A tryptophan on a target loop is the landmark of this site, which also offers other aromatic rings, histidines and arginines. The target is a Gfo/Idh/MocA family oxidoreductase from Chloroflexota, and the design is a 69-residue minibinder.

Target sequence: MDRERIRVGIVGASVRYGWGQRAHLPAILGLPEFELTAVCTAHPETAAESARQYGARHALHDYRELARHPDVDLVVVCVRAALHHDMVKAALEAGKHVLCEWPLGARLDAARELAALARQKRVHTMVGLQSQGSPAILHLKDLIADGYVGRPLACSMSLAIPRYPGYRTPEEWVADPEKGPRVLMIHAGHAIDSFCCCVGEFREVSGSITAHIPEPGAVRSTADVPEESPDAVIAGGVLQNGAVATISVTTNVGRAGGWRMEVLGTKGSIVATCPTTVLWGDVTLRGGKVGDHEMTALDVPPGLRTAPETVPAGPPVNVAELYRRLAQGIREGHAVHPSFDDAVRRHTLLQAIEDSSRTGQRQIISSNKTAPDYR

Starting binder: GVYVTLAGIEYEVPALDVYPLFEELQAEVDANPDDYTDEDRAELAEIENVANMLQYLRSYFFDEDEFPD

That tryptophan, target W280, meets the binder's second helix. Each mutant is made from and compared with the parent sequence, the best design so far, and its edits carry forward only after a predicted gain. All structures and binding effects here are computed, and none has been checked by experiment.

What does L54R+Y56I do to the second helix? Binder L54 grazes target Y167, while Y56 lies against target W19, I186, L279 and W280 and hydrogen-bonds to H190. The result is a large predicted loss, with no reliable bound structure. Isoleucine lacks tyrosine's reach and hydroxyl, a likely cause, though the new arginine may contribute.

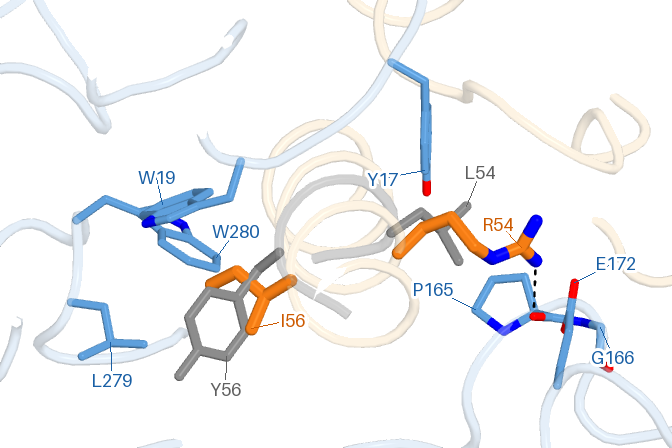
L54R+Y56I near target W19, E172 and W280, with old side chains gray, new ones orange and target residues blue. Each close-up shows one of several predicted models, with close polar atoms joined by dashes; the description keeps to bonds found in a majority of the models.

How does the binder's tail respond to D65P+E66V? D65 brushes target A42 and H43, and E66 has no lasting partner. Predicted binding is about unchanged. Binder P65 and E64 now rest on target Y17, and binder Y19 hydrogen-bonds to target R22, but these additions bring no clear benefit.

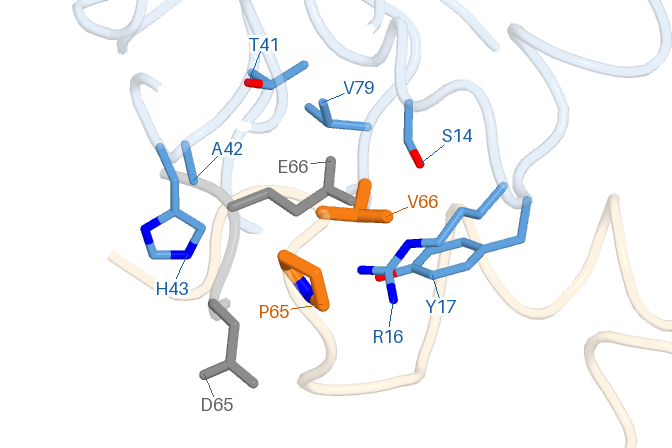
D65P+E66V beside target Y17, A42 and H43.

What follows from N52G+D65E? Binder N52 hydrogen-bonds to target R22 and sits against W280 and P315, whereas D65 only skims the target. A large predicted loss follows, and the binder cannot be placed with confidence. Glycine removes the side chain and tends to loosen helices, which may matter more than lengthening a tail acid, but the effects are not separated.

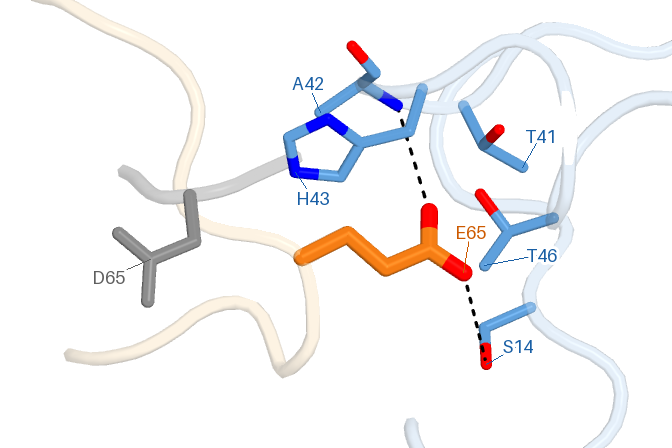
D65E with target T41, A42, H43 and T46.

How does Y19W+N52Q fare? Both old residues touch target R22, Y19 by packing from the binder's first helix and N52 through its hydrogen bond. This mutant gives a predicted loss. Its position on the target is uncertain, so crowding of R22 by the larger side chains is only a possible explanation.

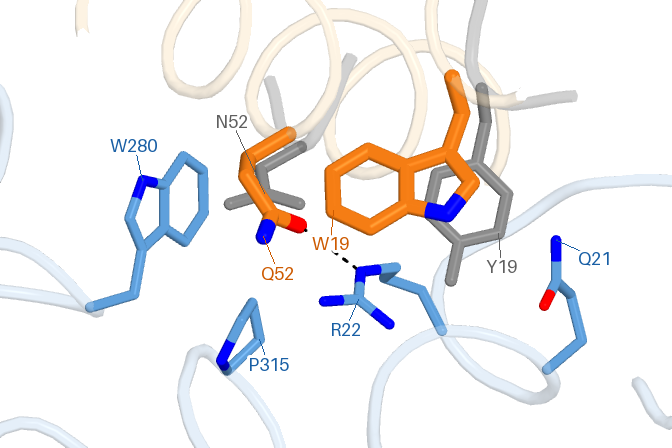
Y19W+N52Q around target Q21, R22, W280 and P315.

Does E66D alone make a difference? Binder E66 makes no stable contact with the target. The prediction stays about level. The shorter acid forms a salt bridge with target R80, while binder F62 leaves target E172, so the changes may offset each other.

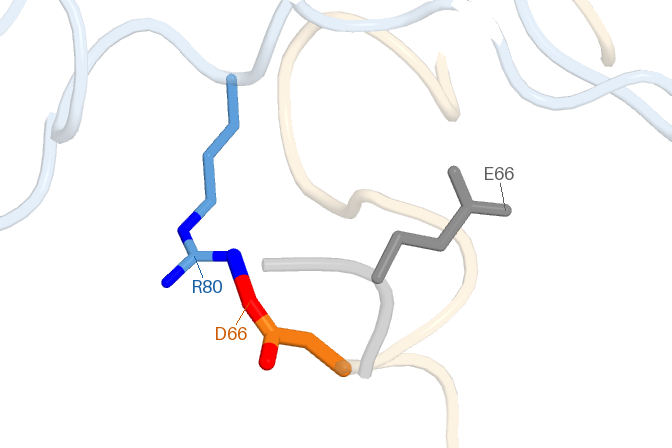
E66D and target R80, with the old binder overlaid on the new pose.

What happens with M53K+D69L? Binder M53 nestles among target Y164, H187 and W280, and the terminal D69 has no regular partner. The predicted loss is large, and no dependable complex emerges. Burying lysine's charge among those rings is plausibly costly, although D69L cannot be excluded.

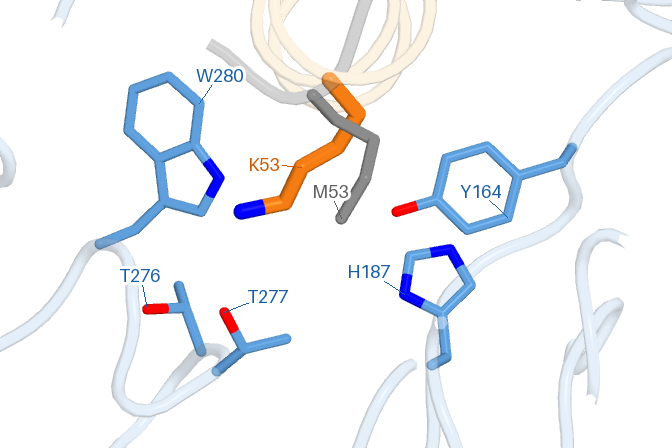
M53K among target Y164, H187 and W280.

Where does N52W+S59V lead? Binder N52 touches target R22, W280 and P315, while S59 lies against target W19 and hydrogen-bonds to the backbones of W19 and R80. It leads to a predicted loss, without a trustworthy pose. Tryptophan may be too bulky here, and valine has no hydroxyl to offer a backbone, so either edit could be responsible.

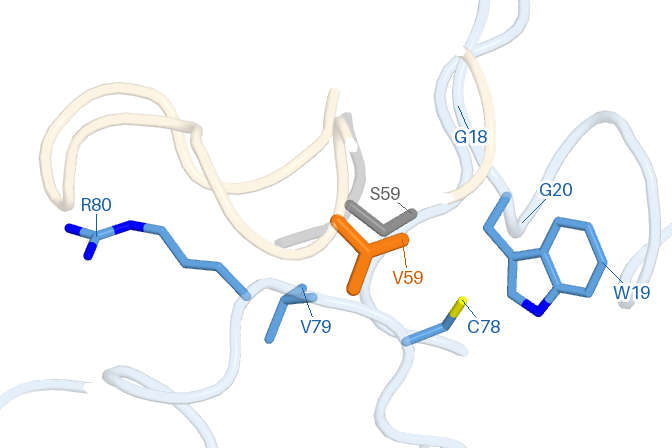
S59V near target W19, G20 and R80.

What is the effect of D63N? In the binder's tail, D63 lightly contacts target Y17, R80 and L83. There is essentially no predicted change. N63 just reaches target V79, binder Q55 loses a backbone hydrogen bond to target W19, and binder F62 parts from target E172. The charge seems to matter little in this parent sequence.

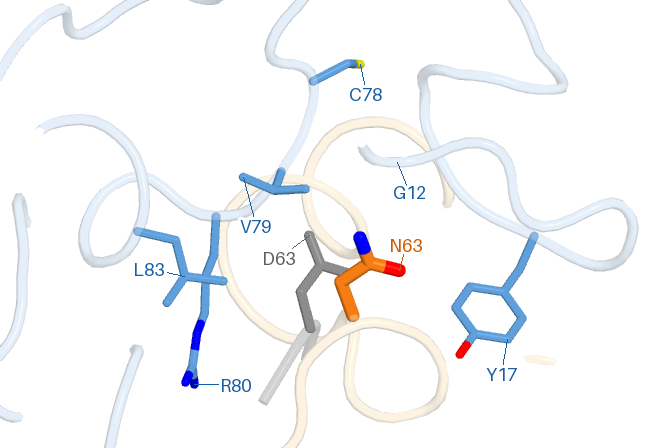
D63N alongside target Y17, V79, R80 and L83.

And what of L54I? Binder L54 sits at the edge of contact with target Y167. The edit brings a predicted gain, and this mutant becomes the parent sequence. I54 settles against target Y167, as does binder V2, while binder Y3 packs against target P165 and forms a backbone hydrogen bond with it. Isoleucine's branching may fit this target loop better and help the binder's first strand approach.

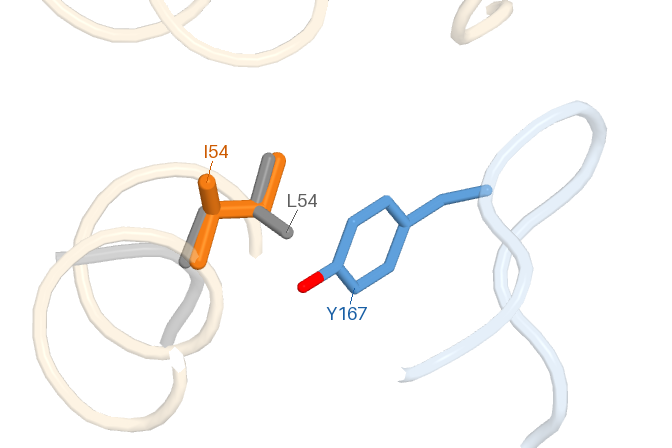
L54I next to target Y167.

How does Y19L+Y60Q compare? Binder Y19 leans on target R22, and Y60 now touches target A81, P103 and I186 and hydrogen-bonds to the P181 backbone. Together the edits yield a predicted gain, and both are kept. L19 still covers target R22, while Q60 stays against target I186 and hydrogen-bonds to the W102 backbone. Binder Y3 loses its contacts. Smaller side chains may do similar work with less crowding, but neither edit can be credited alone.

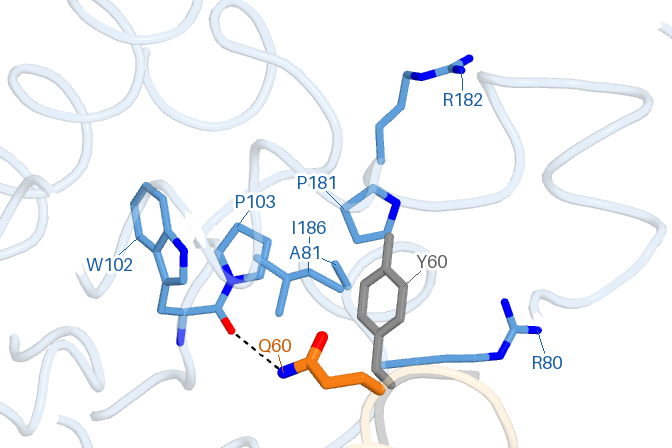
Y60Q amid target A81, W102, P103, P181 and I186.

What comes of V2A+N52L? Binder V2 rests on target P165, and N52 retains its packing and its hydrogen bond to target R22. The outcome is a large predicted loss. A2 still reaches P165, and L52 fits against target R22, W280 and P315, but the hydrogen bond is gone. So are binder E48's salt bridge to target R22 and binder N49's hydrogen bond to target Y164. This suggests that asparagine supports a polar network, consistent with the other mutants at 52, though each carries a second edit.

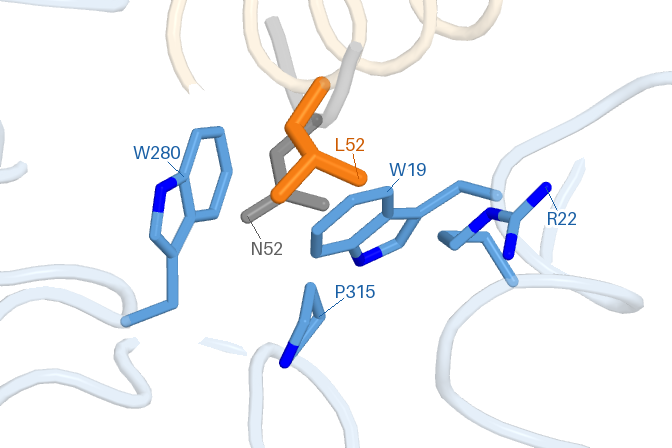
N52L with target W19, R22, W280 and P315.

What does Y3P+R58K change? Binder Y3 has no persistent target contact in this parent sequence, and R58 lies along target Y17. A predicted gain results, and both edits join the parent sequence. P3 also lacks a stable partner, K58 touches target Y17 and G18, and binder S59 regains packing with target W19. Lysine may fit the loop more closely, or proline may stiffen the binder; the contacts do not settle which.

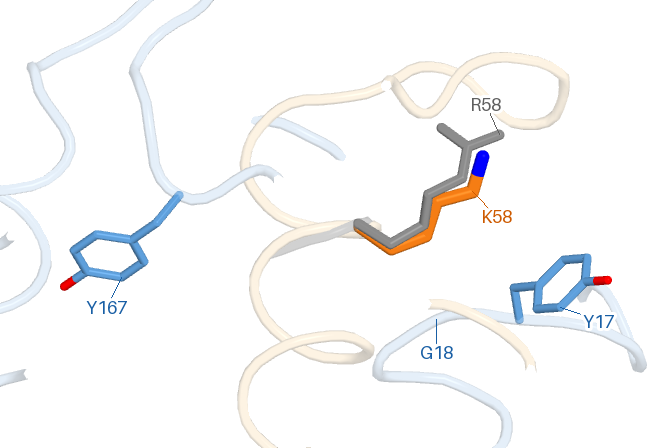
R58K beside target Y17, G18 and Y167.

How does D65N play out? By now binder D65 both touches and hydrogen-bonds to target H43. This single edit produces a predicted loss. N65 only brushes target Y17 and H43, and binder D63 loses its packing against target R80. The acid probably helps hold the tail in place here, whereas it was scarcely engaged in the earlier parent sequence that tolerated proline.

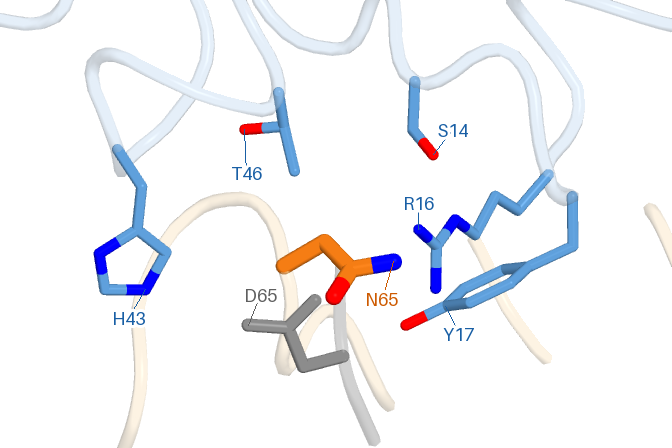
D65N near target Y17 and H43, with the old binder superimposed on the new pose.

Does I9V+V50I shift anything? Binder I9, in the second strand, has no consistent target contact, and V50 meets target Y164. Predicted binding remains much the same. V9 stays unengaged and I50 meets the same ring, so the extra carbon apparently adds little.

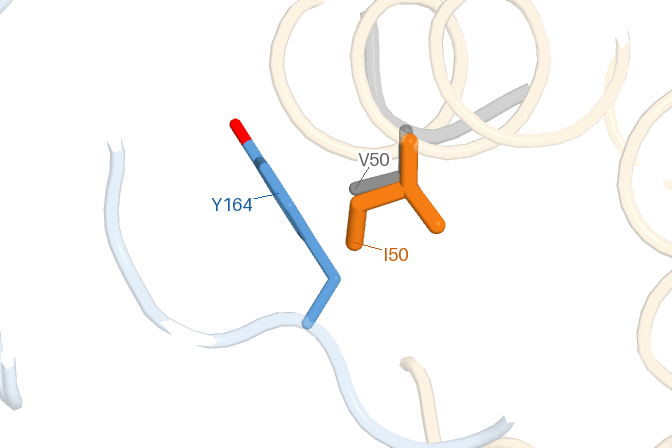
V50I next to target Y164.

What about L16W+Y56S? Binder L16 rests on target Y17, while Y56 sits among target W19, H187, L279 and W280 and hydrogen-bonds to H190. The pair registers a predicted loss. W16 keeps the Y17 contact, but S56 retains only target W19 and W280. Serine is probably too short to fill the pocket or reach H190, echoing the mutant with isoleucine here, though neither isolates position 56.

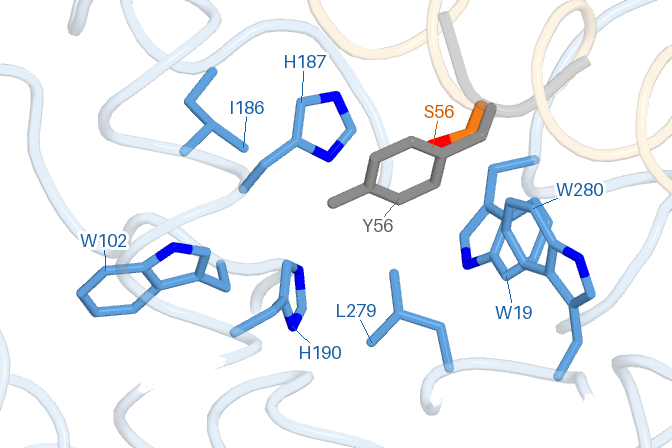
Y56S among target W19, H187, H190, L279 and W280.

How does L19E+D63H turn out? Binder L19 lies against target R22, and D63 now forms a salt bridge with target R80. The answer is a predicted loss. E19 gains a salt bridge to target R22 and a hydrogen bond to Q21, but H63 merely grazes target R80 and nearby residues. Losing the tail's salt bridge, which had not formed when D63N was tried, may outweigh these additions, or glutamate may itself be unfavorable at 19.

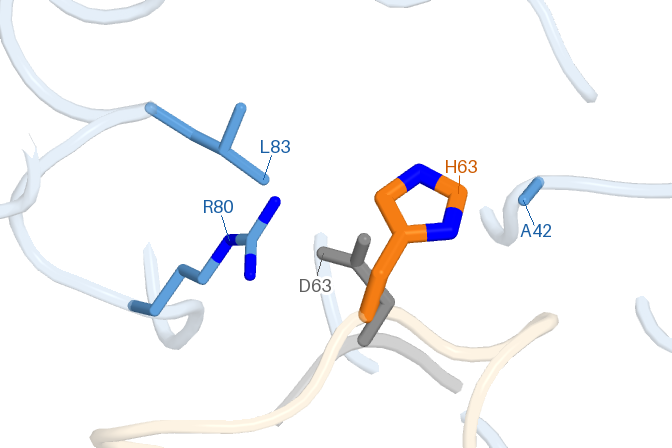
D63H with target A42, R80 and L83.

The best design overall carries Y3P+Y19L+L54I+R58K+Y60Q. It shows a large predicted gain over the start, and its interface is modeled with confidence.

Final binder: GVPVTLAGIEYEVPALDVLPLFEELQAEVDANPDDYTDEDRAELAEIENVANMIQYLKSQFFDEDEFPD

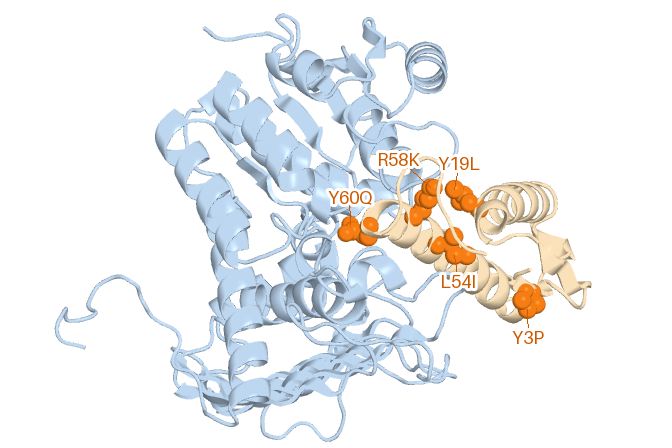
The whole final complex, with the target pale blue, the binder pale orange and side chains that differ from the start as orange spheres.

What, then, does this target want from a binder? The predictions favor a second helix with a small polar amide at 52 for target R22, an uncharged methionine at 53 among the target's rings, and a tyrosine at 56 that packs against target W19 and W280 and reaches H190. Isoleucine is preferred at 54, and serine at 59 supplies a hydrogen bond to the target backbone. Binder P3, L19, K58 and Q60 are favored too, though only as members of paired edits. In the tail, the models favor aspartates at 63 and 65 once they engage target R80 and H43.

The predictions argue against resizing 52 or removing its polarity, charging 53, shrinking 56 or taking the hydroxyl from 59, all on the evidence of paired edits. They also discourage neutralizing a tail acid that already has a partner on the target.